The starting design is a nanobody modelled against a DUF2188 domain-containing protein from an unclassified Mesorhizobium. Its three CDR loops lie across a target helix and a neighbouring strand, while its framework meets both that helix and a target loop.

Target sequence: MQRMAYVVMPDGSAWKVKCNGVDYPNYATQDEAVGAAVHAAFEAGKLGYDALVLVQDSEGRVQVEWSYGQKPKDLGADWRRRHAG

Starting nanobody: DVQLVESGGGLVQPGGSLRLSCAYSGSISSIFYMDWYRQAPGKERELVAGIFSGLGGYADSTNYADSVKGRFTISRDSAKNTVYLQMNSLKPEDTAVYYCNALARVRGRVRQYWGQGTQVTVSS

Co-folded model of the target and the binder:
């Protein structure tokens, strides 16, 4: 399994995305960096990689924000719980 | 909270057209992408089309499954909080429940959201 991890992190007063040792800098906001990372991870996932987007917070903690290929969990059809509490 | 509501499904003859809509509502800070998936009876859900938001002044980016390229068009109207899937030259193989999916930041957290689905049936 080949993994591509896109890590969004602070870079001075801006944000950057790091993947496989390469920095993609100069995002003005975290969400601009996240958007770029998600787009890149999606393209990598289409090519067969196990693609993830991670975000490093101000305390250095890293959390998974998105992964390629997440399957839907609550599909409607006739199978919704028929007896909800 | 966040809701995605699909509409526009129905029964149509082969070669016909439908336009699906996915309206979203809720306290959304950012939308990173919106996709259409479909699931036919007895099959796994598959990605049909997607649109990535062009944040930071960049243009939106679209993508399509090979089976629908040239026939389906995804588009977004951010003023109406709606994503559309224009489906032309419909085939019986397009029969499925179509689901809207979004990746969005809501109350500081990035999550995926799914609609309940809309049925598309292509039959003589």
């Amino acid at each position: 399994m080949q993994r591509m991890a896109y890590v969004v992190m602070p870079d001075g007063s801006a944000w950057k995305v790091k993947c496989n040792g390469v920095d993609y800098p100069n995002y003005a906001t975290q969400d601009e960096a996240v958007g770029a990372a998600v787009h890149a991870a999606f393209e990598a996932g289409k090519l067969g990689y196990d693609a993830l987007v991670l975000v490093q917070d101000s305390e250095g903690r890293v959390q998974v924000e998105w992964s390629y290929g997440q399957k839907p969990k609550d599909l409607g059809a006739d199978w919704r719980r028929r007896h909800a509490g | 909270d966040v809701q995605l509501v699909e509409s526009g499904g129905g029964l149509v003859q082969p070669g016909g057209s439908l336009r699906l809509s996915c309206a979203y509502s809720g306290s959304i800070s950012s939308i990173f992408y919106m996709d259409w998936y479909r699931q036919a009876p007895g099959k796994e859900r598959e990605l049909v089309a997607g649109i990535f938001s062009g944040l930071g002044g960049y243009a939106d980016s679209t993508n399509y499954a090979d089976s629908v390229k040239g026939r389906f068009t995804i588009s977004r109207d951010s003023a109406k909080n709606t994503v559309y899937l224009q489906m032309n030259s419909l085939k019986p193989e397009d029969t499925a429940v179509y689901y809207c999916n979004a990746l969005a930041r809501v109350r500081g957290r990035v999550r995926q959201y799914w609609g309940q689905g809309t049925q598309v049936t292509v039959s003589s």

Residues are numbered sequentially along each chain, not by an antibody scheme. Every structure and effect described here comes from computation rather than measurement.

Along the helix, binder S30, F32 and R105 gather around target D31, and binder F52 rests on target V38, H39 and F42. Binder Y33 and L103 span target V38 and the strand residue W66, with binder V110 next door at target E65. From the framework, R45 and W114 reach target P72 in the loop. Each step alters the working design, the best one so far, and is judged against it.

How does V110K affect binding to the target? Very unfavourably: predicted binding suffers greatly. Binder V110 lies against target E65, so a lysine might seem to offer a salt bridge, yet the variant cannot be placed reliably on the target. A compact, nonpolar side chain may matter more here than a complementary charge.

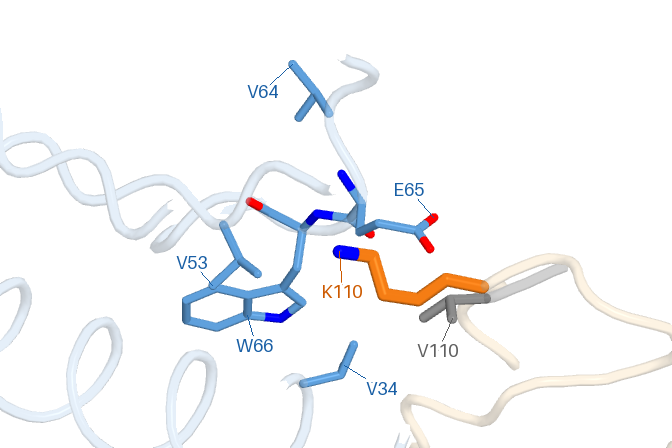
V110K is laid onto the earlier pose near target V34, E65 and W66, with the old side chain gray, the new one orange and target residues blue. Only one of the repeated predictions is pictured each time, with dashes for its possible hydrogen bonds; the text follows the consensus of the predictions, so the two can differ.

Would ordering Y33S give you a better binder than you have now? No, a worse one is predicted. Binder Y33 touches target V38 and W66 and forms a hydrogen bond to W66. With serine, the binding arrangement becomes uncertain. Serine keeps a hydroxyl but is probably too short to reach across to these residues.

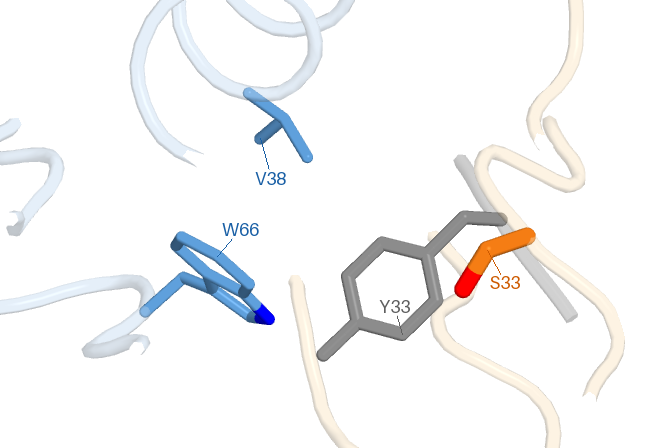
Y33S is shown beside target V38 and W66.

If the F32L variant were made, would it lose grip on the target? Yes, its grip is expected to loosen. The ring of binder F32 covers target D31, V34 and G35, whereas the leucine variant finds no dependable pose. Glycine leaves a flat patch on a helix, which a ring may cover better than a branched side chain.

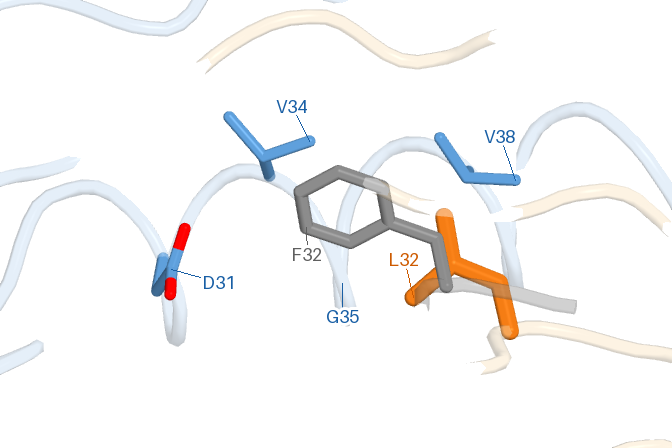
F32L appears with target D31, V34, G35 and V38.

What is the effect of R105L on binding? It is unfavourable: modelled binding weakens. Binder R105 both leans on target D31 and forms a salt bridge with it. Leucine has no charge to offer that acid, a likely reason for the loss, though the variant's position is too uncertain to reveal its contacts.

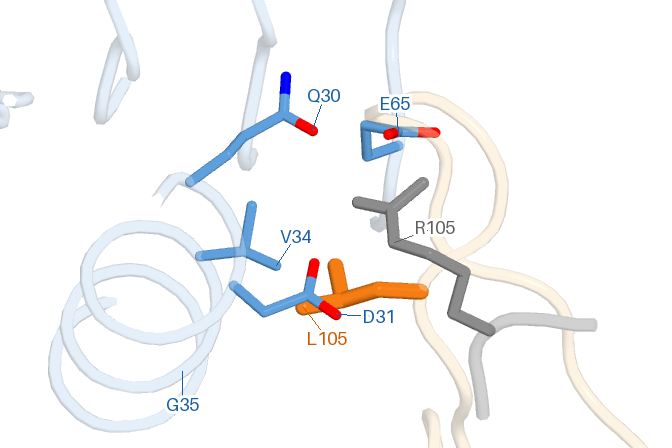
R105L is overlaid on the earlier pose near target Q30, D31 and V34.

Would Y33K give you a better binder? Yes, the prediction is a better one, and K33 enters the working design. The lysine still touches target V38 and W66, without tyrosine's hydrogen bond. Its long chain plausibly supplies the reach that serine lacks. The pose also shifts: binder Q112 and W114 pick up target Q70, while binder F32 leaves target G35 and binder R105 loses its packing against target D31. The gain may therefore be spread across the interface.

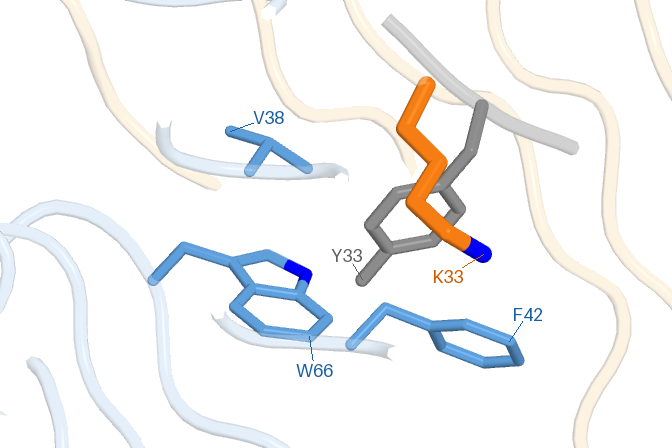
Y33K is shown among target V38, F42 and W66.

Would a variant with F32M and R111N lose grip? Yes, its predicted grip loosens sharply. Beforehand, binder F32 sits on target D31 and V34, and binder R111 only grazes target E65. Afterwards no trustworthy pose emerges. Losing the ring is a reasonable suspect, given F32L, but the two substitutions cannot be separated.

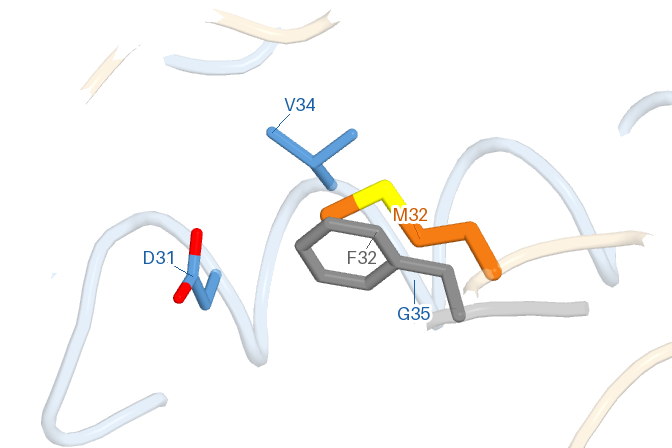
F32M appears beside target D31, V34 and G35.

How would you characterise the effect of F32W? It is strongly unfavourable, with computed binding much poorer. Tryptophan keeps an aromatic ring where binder F32 meets target D31 and V34, yet the nanobody no longer settles convincingly. Aromatic character alone seems insufficient, and the larger ring may be hard to fit against the helix.

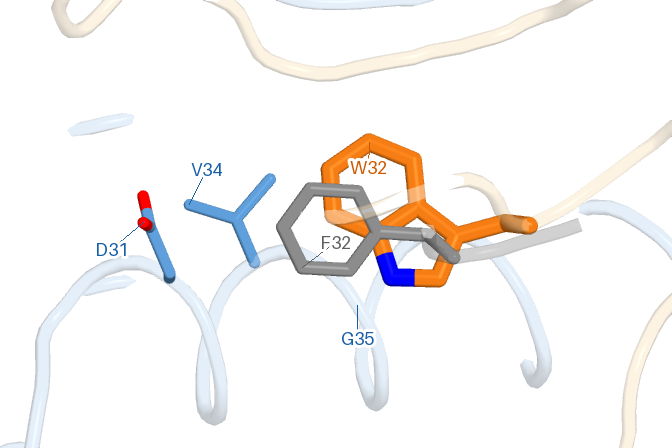
F32W is drawn with target D31, V34 and G35.

Would ordering L103F improve on the working design? No, it is predicted to be a far worse binder. Binder L103 nestles among target V38, E65 and W66, and with phenylalanine the complex has no reliable arrangement. Both side chains are hydrophobic, so the trouble probably lies in the ring's bulk and rigidity.

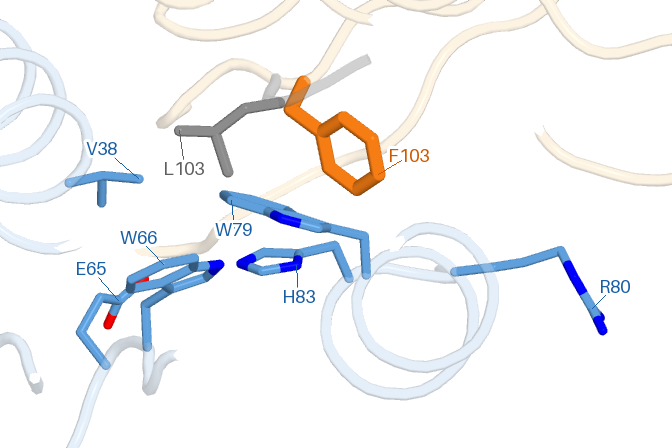
L103F is shown with target residues including V38, E65, W66 and W79.

Would R109M cost the nanobody some grip? Yes, its modelled grip loosens. Binder R109 sits near target R61, another positive charge, so removing it might be expected to relieve repulsion. Methionine, however, makes no consistent contact with the target. The contacts do not explain this loss.

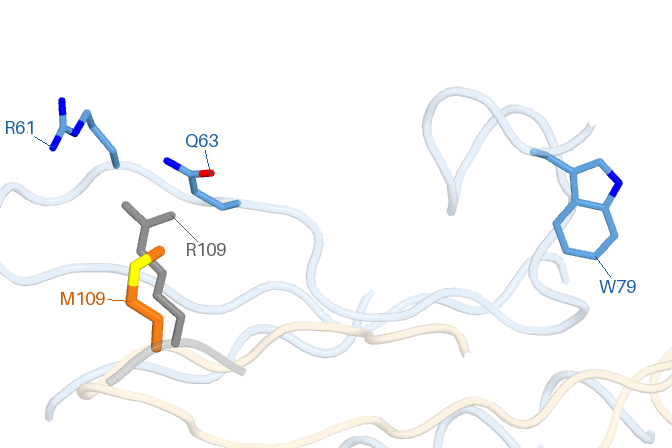
R109M appears with target R61, Q63 and W79.

What do D35T and R109H together do to binding? Predicted binding suffers badly. In the working design, binder D35 just brushes target W66, and binder R109 lies near target R61. The variant cannot be positioned with confidence. Neither original residue makes a substantial contact, so the cause is unclear and could involve either substitution.

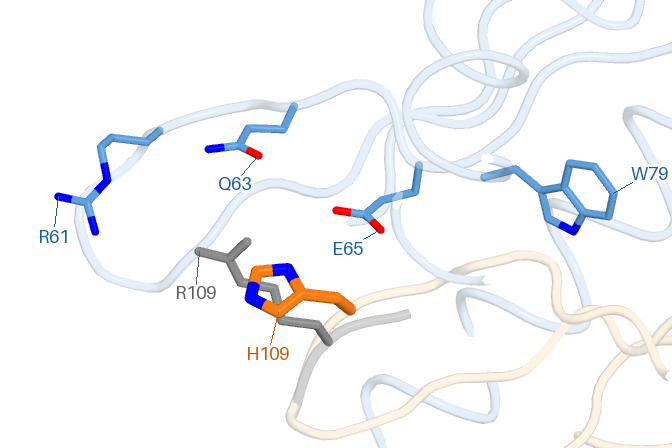
R109H is drawn with target R61, Q63, E65 and W79.

Would combining S30K and V110I give you a better binder? Yes, a better one is predicted, and both substitutions are carried forward. Binder K30 rests against target D31 where serine made a hydrogen bond, and binder I110 keeps valine's contacts with target V34 and E65. Elsewhere, the backbone of binder G56 gains a hydrogen bond to target E32, while binder Q112 loses its bond to target Q70. A positive charge near an acid could help, as could extra nonpolar surface, but neither is tested alone.

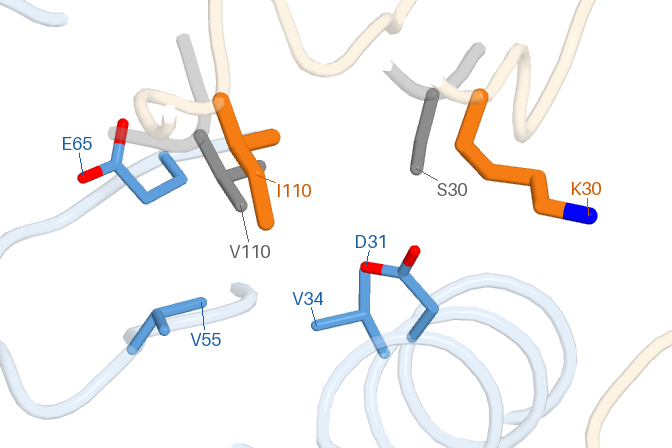
S30K and V110I are shown with target D31, V34, V55 and E65.

If I110E were made, would it lose grip? Yes, a far looser grip is expected. Binder I110 lies against target V34 and E65, and the glutamate variant has no well-defined pose. It would put a negative charge beside a nonpolar residue and another acid. Since lysine also fares badly here, the position seems to disfavour charge of either sign.

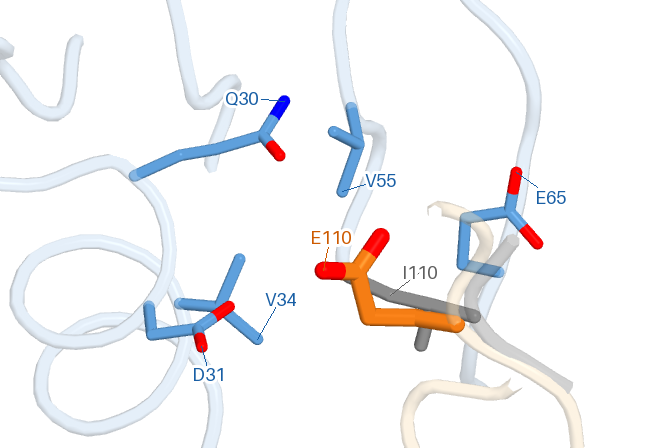
I110E is laid onto the earlier pose near target D31, V34, V55 and E65.

How does binding respond to G56P with I110R? Very unfavourably: it falls steeply in the prediction, and no credible pose remains. Proline restricts the backbone where binder G56 hydrogen-bonds to target E32, while arginine brings charge to the contact with target V34 and E65. The result fits the other charged residues at binder position 110, although proline may share the blame.

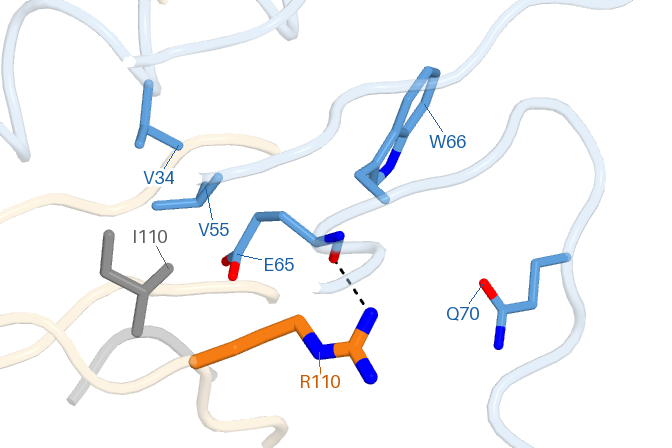
I110R appears among target V34, V55, E65, W66 and Q70.

Would ordering F52V get you a better binder? Yes, it is predicted to be better, and V52 joins the working design. Valine touches the same target residues as the ring did, V38, H39 and F42, but the pose shifts. Binder F32 now reaches target G35 and V38, and binder R45 meets target W79. In exchange, binder L47, G56 and Y58 lose contacts with target F42, E32 and A36, respectively. The smaller side chain may let the nanobody seat more comfortably along the helix.

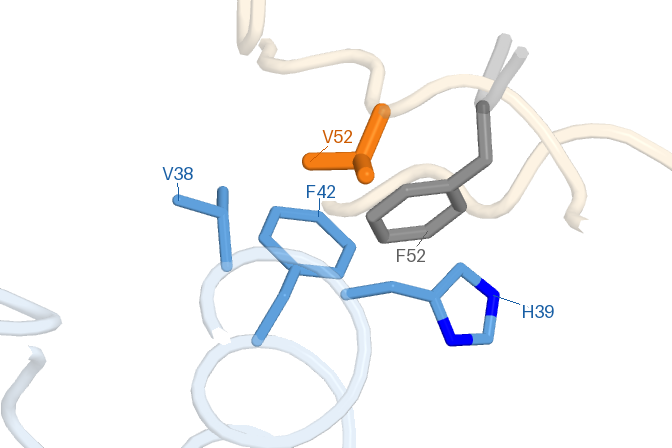
F52V is shown against target V38, H39 and F42.

Would S29K together with F32W loosen the grip? Yes, the computed grip weakens. Binder S29 scarcely reaches target D31, and lysine there finds no lasting partner. Binder W32 keeps the contacts with target D31, V34, G35 and V38 and adds a hydrogen bond to the D31 backbone. Binder R45 trades target W79 for L75, and binder I110 gains target V55. These contacts do not account for the decline, though it agrees with the earlier result for F32W alone.

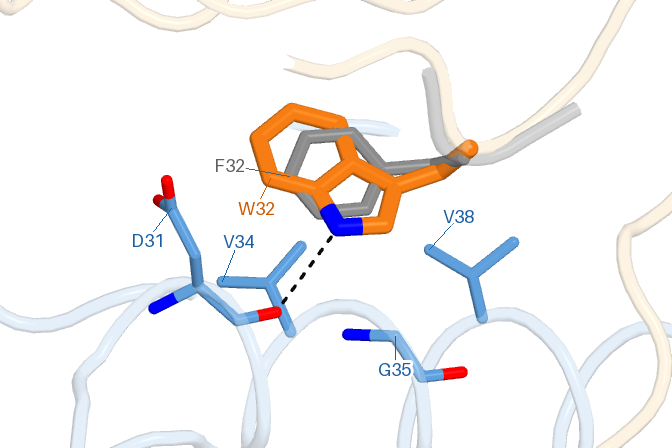
F32W is drawn beside target D31, V34, G35 and V38.

What effect does G54N with R105H have? A very unfavourable one: predicted binding is much weaker. Binder G54 only skims target H39, whereas binder R105 hydrogen-bonds to target Q30 and holds target D31 through packing and a salt bridge. The variant's placement is unresolved. Histidine, shorter and mostly neutral, is unlikely to sustain that bridge, but replacing a flexible glycine may also hurt.

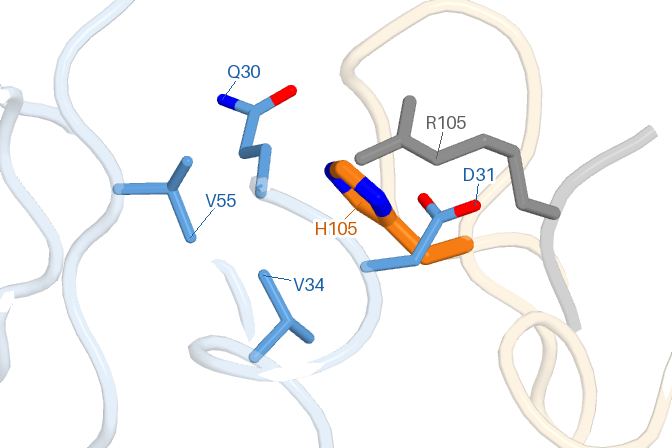
R105H appears with target Q30, D31, V34 and V55.

Would K33R plus R105T give you a better binder? No, a far worse one is predicted. In a shifted pose, binder R33 keeps lysine's contacts with target F42 and W66 and adds V38 and Y68. Binder T105 hydrogen-bonds to target D31 but lacks the salt bridge and the bond to target Q30. Binder I110 moves from target E65 to Q30, binder Q112 gains target W66, and binder L55 leaves target H39. The lost bridge is a plausible cause, given R105L, but K33R is never tested alone.

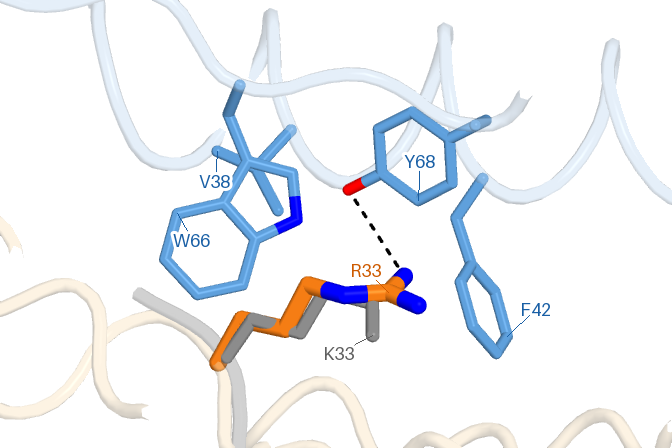
K33R is shown among target V38, F42, W66 and Y68.

The best design overall carries S30K, Y33K, F52V and V110I. It is predicted to bind far better than the starting design, with moderate confidence in its modelled interface.

Final nanobody: DVQLVESGGGLVQPGGSLRLSCAYSGSISKIFKMDWYRQAPGKERELVAGIVSGLGGYADSTNYADSVKGRFTISRDSAKNTVYLQMNSLKPEDTAVYYCNALARVRGRIRQYWGQGTQVTVSS

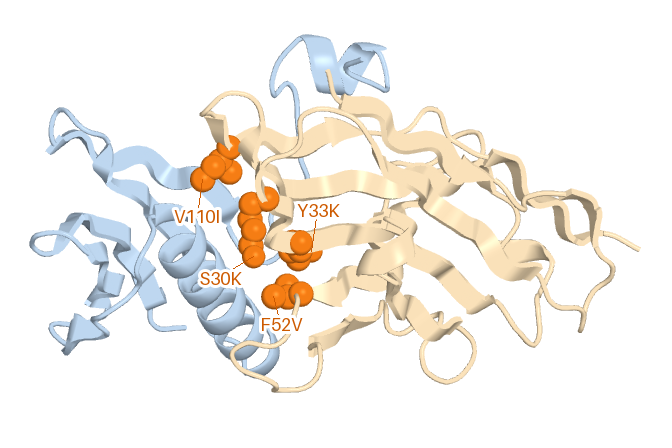
The whole final complex is shown with the target pale blue, the binder pale orange and the side chains that differ from the start as orange spheres.

The predictions favour a binder that covers the target helix with well-sized nonpolar side chains and meets target D31 with positive charge. That means keeping arginine at binder position 105, and phenylalanine at 32 to lie over target V34, G35 and V38. A compact valine suits binder position 52, facing target V38, H39 and F42. Against target W66, the favoured binder residues are a long, flexible lysine at 33 and leucine at 103. Binder position 110 seems to need a branched hydrophobic residue, with isoleucine favoured in combination with lysine at 30. The framework completes the modelled interface, untested by substitution: binder residues 61 to 63 meet target F42, E43 and K46, binder E44 pairs with target K71, and binder Y37, R45 and W114 share target P72 and W79.

On the binder, the predictions argue against charge at 110, a bulky ring at 103, a short serine at 33, and leucine or tryptophan at 32. They also favour leaving R105 in place, and R109 too, even though its contacts give no reason why.